# Nanobody mutations against a PqqA peptide chaperone

A lone tryptophan marks the site studied on the target, the PqqA peptide chaperone from Campylobacterales (possibly a single domain of it). All structures and binding outcomes were computed, and none was measured.

Target: MHKEKLIAVNNHFQLQFEKAQDCFVLLYPEGMVQLNQSAGEIMNQCDGTKNFNQIVETLEKKFDMSGLEKDVEAFFTEAFERKWVNYVD

Starting nanobody: ELQLVESGGGLVQAGGSLTVSCAASGRTFMIDAWGWSRQAPGKERELVAVIEFFGRADYADTVKGRFTISRDNAKNTLYLQMNSLKPEDTAMYYCAARTFYLDDKTYWGQGTQVTVSG

Computed backbone of the complex, before any changes:
């Protein structure tokens, strides 16, 4: 993982908050993926303006937590494999 | 694989208090929904309490006001503080978790027995 590069939701998907479901979803041409609360919160930070460390810091501040590095890294391992996110050069 | 191990069960008198714990190990990345269910002999397993990764908690009506769920994400440990215990709280208490990874899989522990006498 390239922790210094900026991370964005892959253009194949559109991240959207669904009020009726009270969750974020990833929309794509063939369907959608419902996100758990934690996955939705992380994906909502992937707007192409933040790298890994900045995303962790933002989440830790937002939720008054510490030590999220391992959890967020594990999430991105899966998210990159599923092509939900990509790097922005 | 995510592994859950409960502890802290035991025998307690009615009106008493007990804390049960659940330690997570293995693949512990972001347990999104983490909770307690219980099963009394001859009954179906029922949800007792659940807490989300960011702290939102929900309780069964039968325990609301008496039980408090909490989690320490840094230690990967879930707690259930049980106060004002009644004989009907006697059950095997199971820790259960769903991860932030979008599978529908629920991971279960082996259980810890809580027995309320009197």
């Amino acid at each position: 993982m390239h922790k210094e590069k900026l991370i964005a939701v892959n253009n194949h998907f559109q991240l959207q908050f669904e009020k009726a479901q009270d969750c974020f979803v990833l929309l794509y041409p063939e369907g959608m993926v419902q996100l758990n609360q934690s996955a939705g919160e992380i994906m909502n930070q992937c707007d192409g303006t933040k790298n890994f460390n900045q995303i962790v810091e933002t989440l830790e501040k937002k939720f008054d937590m510490s030590g999220l590095e391992k959890d967020v890294e594990a999430f991105f391992t899966e998210a990159f494999e599923r092509k939900w996110v990509n790097y922005v050069d | 694989e995510l592994q859950l191990v409960e502890s802290g069960g035991g025998l307690v008198q009615a009106g008493g208090s007990l804390t049960v714990s659940c330690a997570a190990s293995g693949r512990t990345f972001m347990i999104d929904a983490w909770g307690w269910s219980r099963q009394a002999p001859g009954k179906e397993r029922e949800l007792v309490a659940v807490i989300e990764f960011f702290g939102r908690a929900d309780y069964a009506d039968t325990v609301k006001g008496r039980f408090t769920i909490s989690r320490d994400n840094a230690k990967n440990t879930l707690y259930l503080q049980m106060n004002s215990l009644k004989p009907e709280d006697t059950a095997m208490y199971y820790c259960a978790a769903r991860t932030f990874y979008l599978d529908d899989k629920t991971y279960w522990g082996q259980g810890t027995q809580v027995t309320v006498s009197g």

Numbering is sequential along each chain and follows no antibody scheme. Every mutation was made in the binder.

## Glu52 to His, Leu102 to Asn

With Glu52 to His in CDR2 and Leu102 to Asn in CDR3, binding was predicted to be poorer. Neither the start nor this variant could be placed reliably on the target, so contacts offered no explanation.

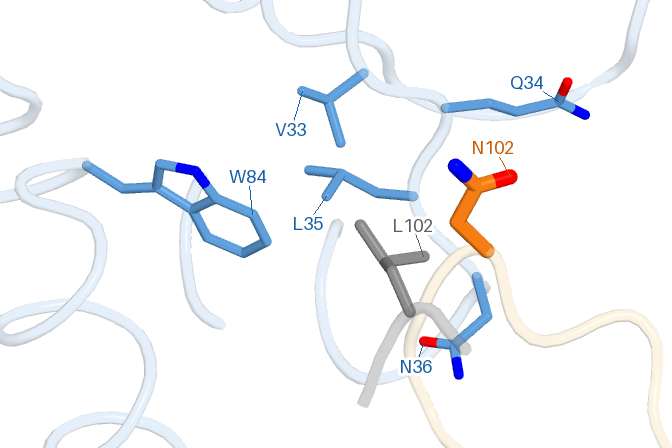
Leu102 to Asn near target Gln34 and Asn36, with the old side chain gray, the new one orange and target residues blue. Only one of the repeated predictions is pictured each time, with dashes for its possible hydrogen bonds; only those that persist from model to model count as bonds in the text.

## Phe54 to Met, Tyr101 to Asp

Introduced into the start, Phe54 to Met in CDR2 and Tyr101 to Asp in CDR3 produced a predicted loss in binding. Both removed aromatic rings, but the pose remained too uncertain to interpret.

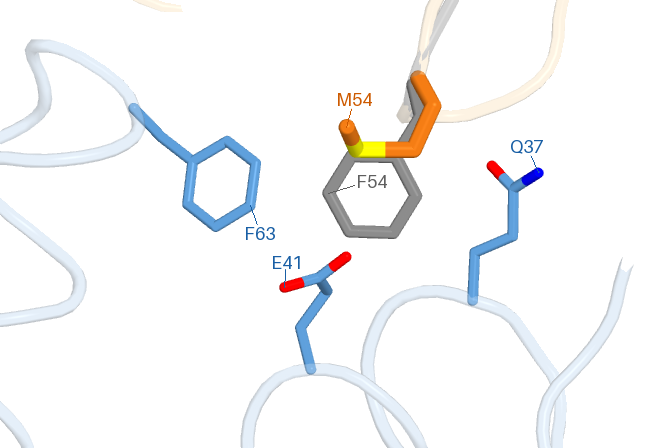
Phe54 to Met near target Glu41 and Phe63, with the old binder overlaid on the new pose.

## Thr28 to Ser, Met30 to Ser, Ile31 to Leu

The binder bearing these CDR1 mutations outperformed the start in the model and became the running best. A credible pose emerged, in which Leu31 packed against target Ser38, Ile42 and Phe75 while its backbone hydrogen-bonded to Asn36. Ser30 grazed target Asp71, and Ser28 made no lasting contact. Leucine may have suited this largely nonpolar helical surface, although its effect was not isolated.

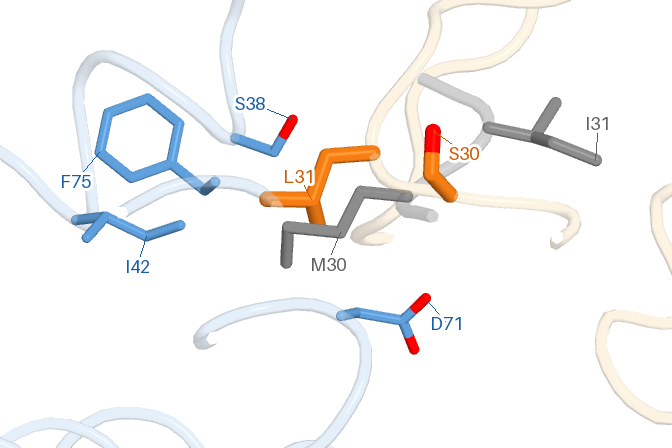
Met30 to Ser and Ile31 to Leu beside target Ile42, Asp71 and Phe75.

## Phe29 to Pro, Leu31 to Ile, Leu102 to Tyr

Checked in silico, this variant looked like a downgrade. Ile31 lost leucine's contacts, perhaps because it branches closer to the backbone. Leu102 had formed a backbone hydrogen bond with target strand residue Gln34, whereas Tyr102 lay against target Val33 and Trp84. Binder position 29 still only brushed target Asp71.

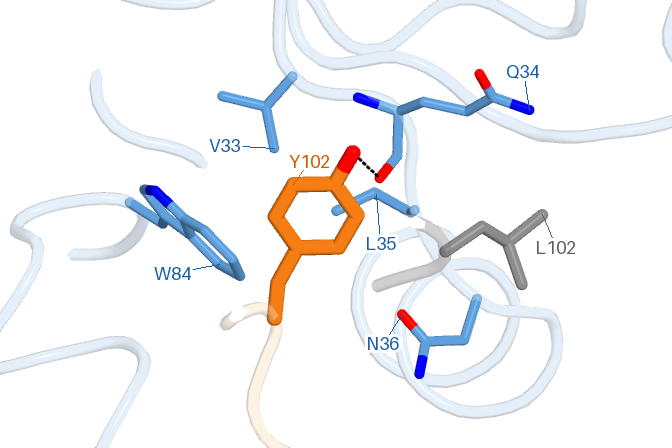
Leu102 to Tyr near target Val33, Gln34 and Trp84, with the old binder overlaid on the new pose.

## Arg56 to Pro, Phe100 to Ile, Tyr101 to Val

The modelled grip neither tightened nor loosened, and the variant was not kept. Pro56 gave up a salt bridge to target Asp22, and Val101 a hydrogen bond to target Arg82. Phe100 had bonded to the backbone of target Asn36 and contacted Ala39, Phe75, Glu78 and Trp84; Ile100 retained only Phe75. The contacts did not explain why these losses were tolerated.

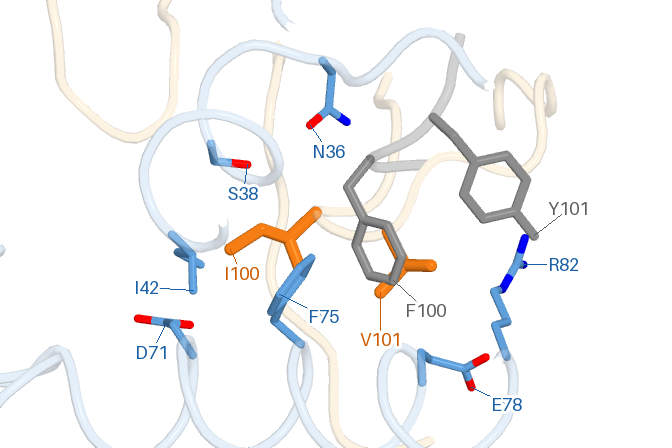
Phe100 to Ile and Tyr101 to Val near target Asn36, Phe75 and Arg82.

## Ser30 to His, Phe100 to Glu, Asp104 to Met

For these mutations, predicted binding was lower. Glu100 lost phenylalanine's contacts, plausibly because a carboxylate suits neither nonpolar rings nor the target's acidic Glu78. His30 skimmed target Ala74, and binder position 104 remained without stable contact.

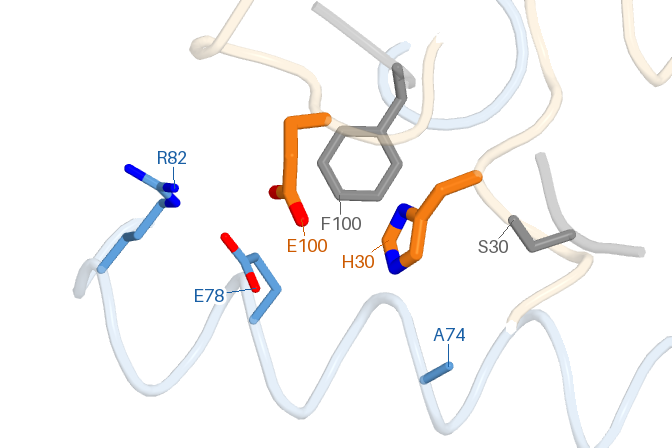
Phe100 to Glu and Ser30 to His near target Ala74 and Glu78, with the old binder overlaid on the new pose.

## Glu52 to His, Tyr101 to Ile

With this pair, binding was expected to be poorer. Glu52 had rested against target Gln37, and Tyr101 against target Val33, Arg82 and Trp84. The variant had no dependable pose, leaving the cause unresolved.

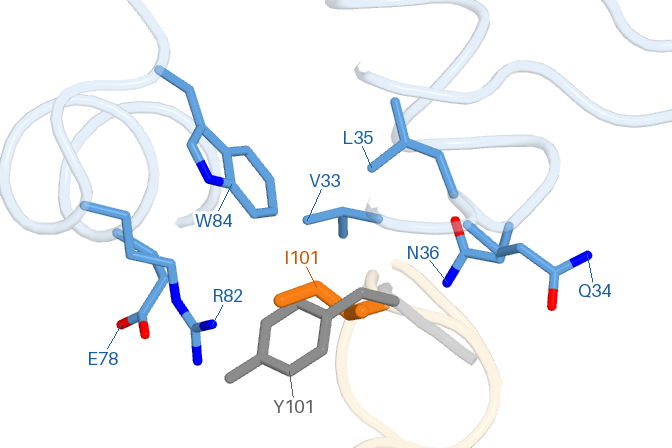
Tyr101 to Ile near target Val33, Arg82 and Trp84.

## Ser28 to Thr, Leu31 to Lys, Phe54 to Met

Introduced into the running best, these mutations produced a large predicted loss in binding, and the pose became uncertain. Lys31 brought charge to a position that had met nonpolar side chains, a possible cause. Met54 also replaced a ring that had contacted target Ser38, Glu41, Phe63 and Met65.

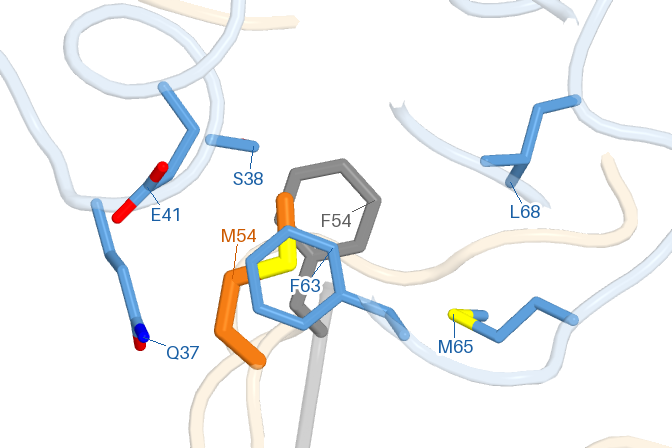
Phe54 to Met near target Glu41, Phe63 and Met65.

## Phe100 to Arg, Tyr101 to Arg

The binder bearing both arginines was predicted to underperform the running best by far, and could not be positioned reliably. Flexible cations probably substituted poorly for rings packed against target Trp84, and target Arg82 may have repelled them.

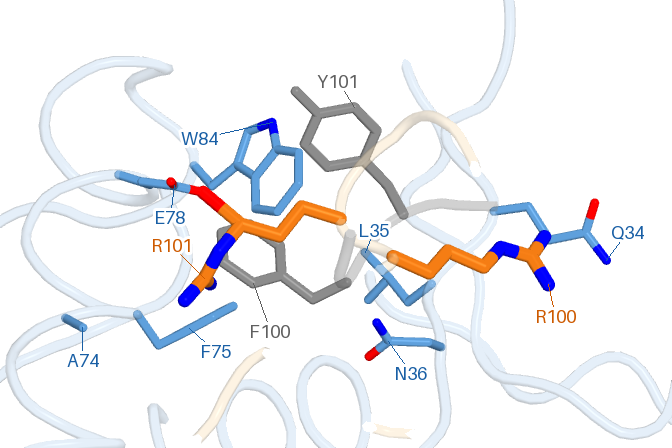
Phe100 to Arg and Tyr101 to Arg near target Phe75, Glu78 and Trp84.

## Ser28 to Thr, Gly55 to Ala, Phe100 to Ile

In silico, this combination looked like a downgrade. Of the replaced residues, only Phe100 had made consistent contact. However, Ile100 had been tolerated alongside other mutations, and the uncertain pose left the loss unexplained.

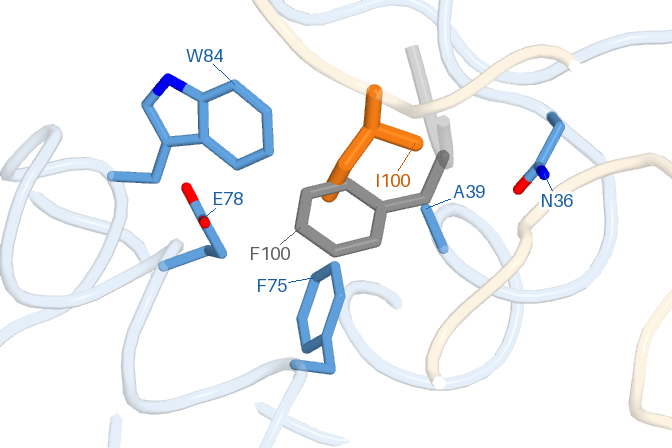
Phe100 to Ile near target Ala39, Phe75 and Trp84.

## Phe53 to Leu, Leu102 to Lys

The predicted grip tightened, and both mutations were carried forward. Leu53 kept the packing against target Met65, Leu68 and Asp71, while Glu52 and the backbones of Leu53 and Phe54 gained hydrogen bonds to target Ser38. The smaller side chain may have let CDR2 settle closer. Lys102 preserved the backbone bond to target Gln34, although binder Arg56 lost its salt bridge.

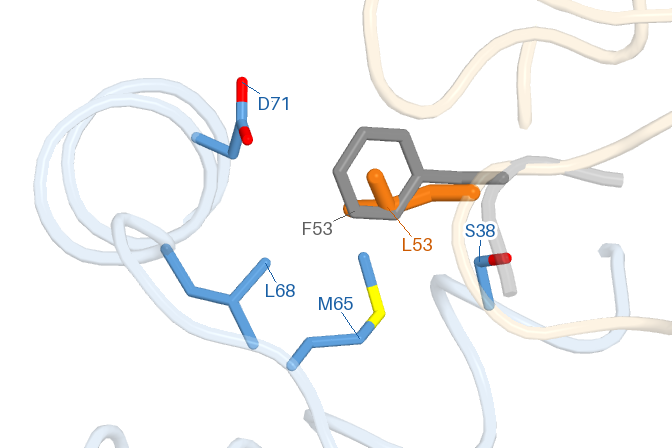
Phe53 to Leu beside target Ser38, Met65, Leu68 and Asp71.

## Ser28 to Phe, Asp32 to Thr

For this CDR1 pair, computed binding was far lower. Phe28 remained peripheral, and Thr32 gained a hydrogen bond to target Asn36. The pose shifted, however, breaking the bonds from Leu31 to target Asn36 and from Ser30 to target Asp71. That rearrangement apparently outweighed the local gain.

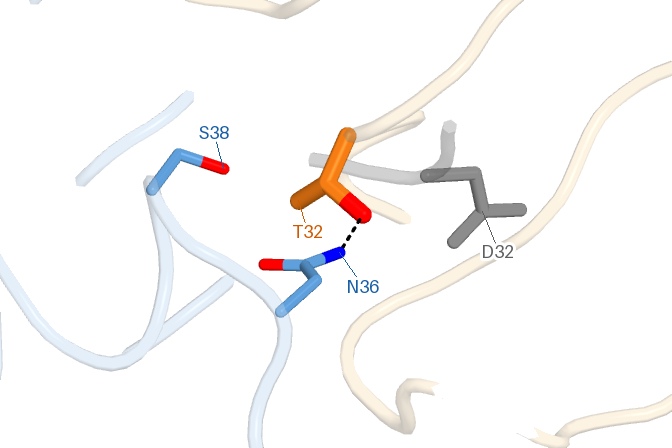
Asp32 to Thr beside target Asn36 and Ser38.

## Phe54 to Asp, Tyr101 to Trp, Lys102 to Asp

With these mutations, binding was predicted to be far poorer. Phe54 had occupied a hydrophobic patch of target Ile42, Leu59, Phe63, Met65 and Leu68. In a shifted pose, Asp54 bonded to target Gln37 instead, probably because burying a charge is costly. Trp101 moved to target Phe75 and Glu78, and Asp102 lost the strand contact.

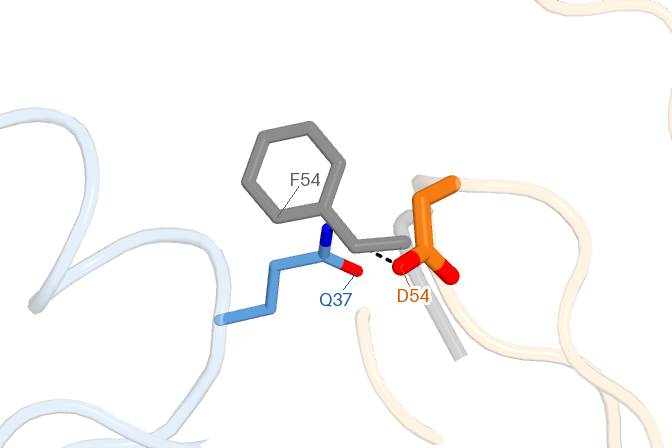
Phe54 to Asp beside target Gln37, with the old binder overlaid on the new pose.

## Ala33 to Thr, Gly55 to Ala

The binder bearing this pair outperformed the running best in the model and replaced it. In CDR1, Thr33 hydrogen-bonded to target Asn36, which alanine had scarcely reached. Ala55, like glycine, only brushed target Gln37 and Ser38. The added hydroxyl was therefore the likelier contributor, though it was not tested alone.

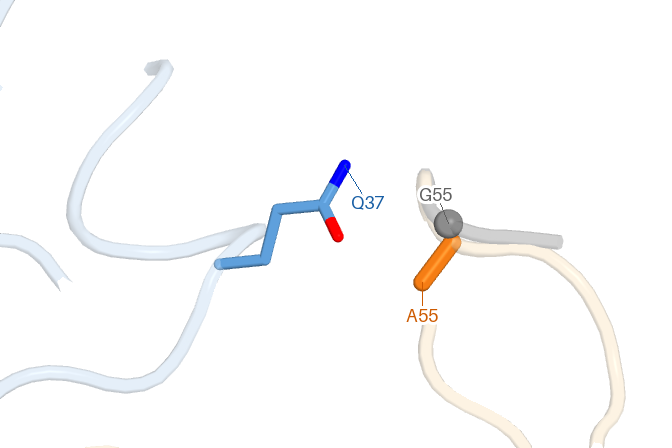
Gly55 to Ala beside target Gln37.

## Phe100 to Leu, Lys102 to Tyr

Introduced together, these mutations produced a large loss in computed binding. Both positions kept their backbone hydrogen bonds, and Leu100 lost only the packing against target Glu78. So small a change in contacts did not account for the size of the decline.

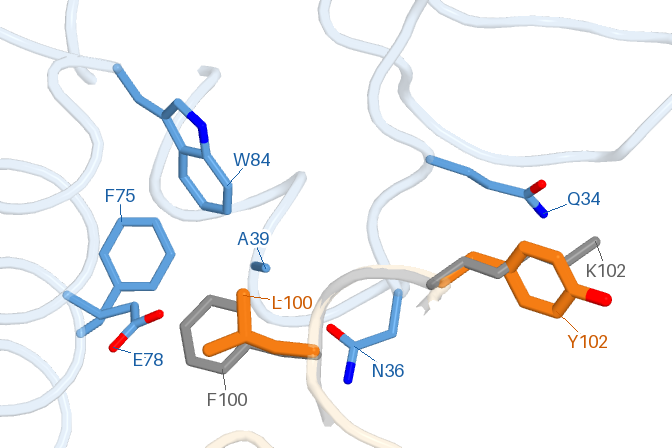
Phe100 to Leu and Lys102 to Tyr near target Gln34, Phe75 and Glu78.

## Thr99 to Gly, Tyr101 to Val, Asp103 to Glu

Checked in silico, this CDR3 variant looked like an upgrade, and it became the running best. Unlike aspartate, Glu103 hydrogen-bonded to the backbone and side chain of target Gln34, plausibly through its longer reach. Val101 gave up target Arg82 but packed against Val33 and Trp84. Gly99 made little contact, yet may have relaxed the loop, as Lys102 now also met target Cys23 and Leu35.

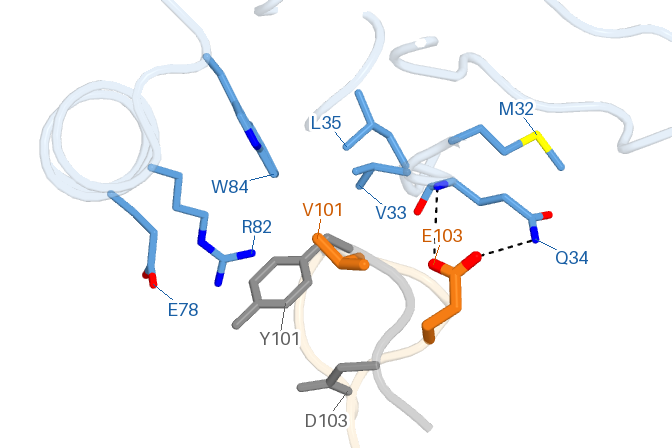
Tyr101 to Val and Asp103 to Glu near target Val33, Gln34 and Trp84.

## Asp32 to His, Glu52 to Asn, Phe100 to His

The modelled grip loosened greatly. Asn52 bonded to target Gln37 but lacked glutamate's bonds to Ser38. His100 gained a hydrogen bond to target Glu78 while losing Trp84, and His32 made no lasting contact. The new bond apparently could not offset the thinner CDR2 network and reduced aromatic packing.

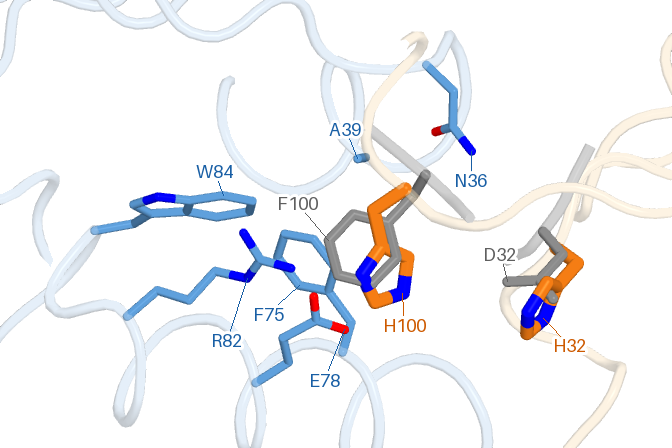
Phe100 to His and Asp32 to His near target Asn36, Glu78 and Trp84.

## Leu31 to Glu, Lys102 to Tyr

For this pair, predicted binding was far lower. Glu31 lost all of leucine's contacts, including target Ile42 and Phe75, and binder Leu53 left target Met65 and Leu68. Tyr102 retained the strand contacts, which suggested, without proving, that charge at position 31 did more harm.

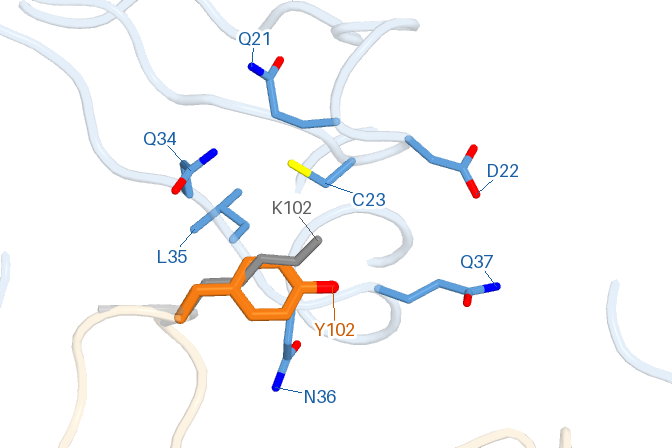
Lys102 to Tyr beside target Cys23, Gln34, Leu35 and Asn36.

## The final design and what the target favors

The best design combined Thr28 to Ser, Met30 to Ser, Ile31 to Leu, Ala33 to Thr, Phe53 to Leu, Gly55 to Ala, Thr99 to Gly, Tyr101 to Val, Leu102 to Lys and Asp103 to Glu. It was predicted to bind far better than the start, with a confidently modelled interface.

Final nanobody: ELQLVESGGGLVQAGGSLTVSCAASGRSFSLDTWGWSRQAPGKERELVAVIELFARADYADTVKGRFTISRDNAKNTLYLQMNSLKPEDTAMYYCAARGFVKEDKTYWGQGTQVTVSG

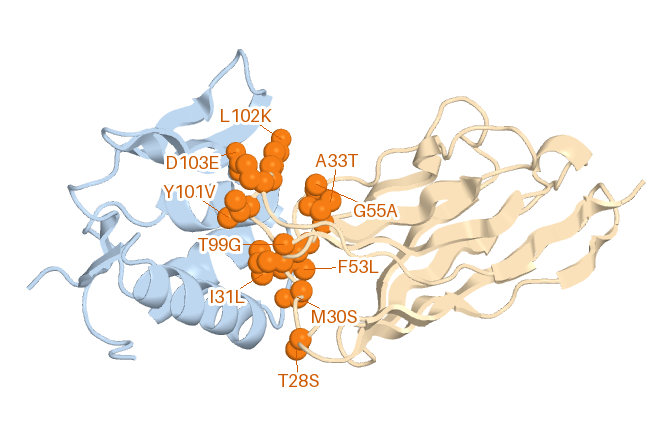
The final complex, with the target pale blue, the binder pale orange and side chains differing from the start as orange spheres.

The predictions favored nonpolar binder residues over the target's hydrophobic surface: Leu31 against Ile42 and Phe75, Leu53 and Phe54 around Met65 and Leu68, and Phe100 and Val101 against Trp84. They also favored hydrogen bonds along the target stretch from Gln34 to Ser38. These came from the binder's small polar Thr33, its long acidic Glu52 and Glu103, and its backbone at positions 31, 53, 54, 100 and 102.

The predictions disfavored variants with charge at binder positions 31, 54 or 100, with Glu52 replaced, or with tyrosine at 102, where lysine was accommodated. Because mutations always came in groups, these preferences remain inferences. Overall, the models favored adding hydrogen bonds while leaving the hydrophobic packing and the pose intact.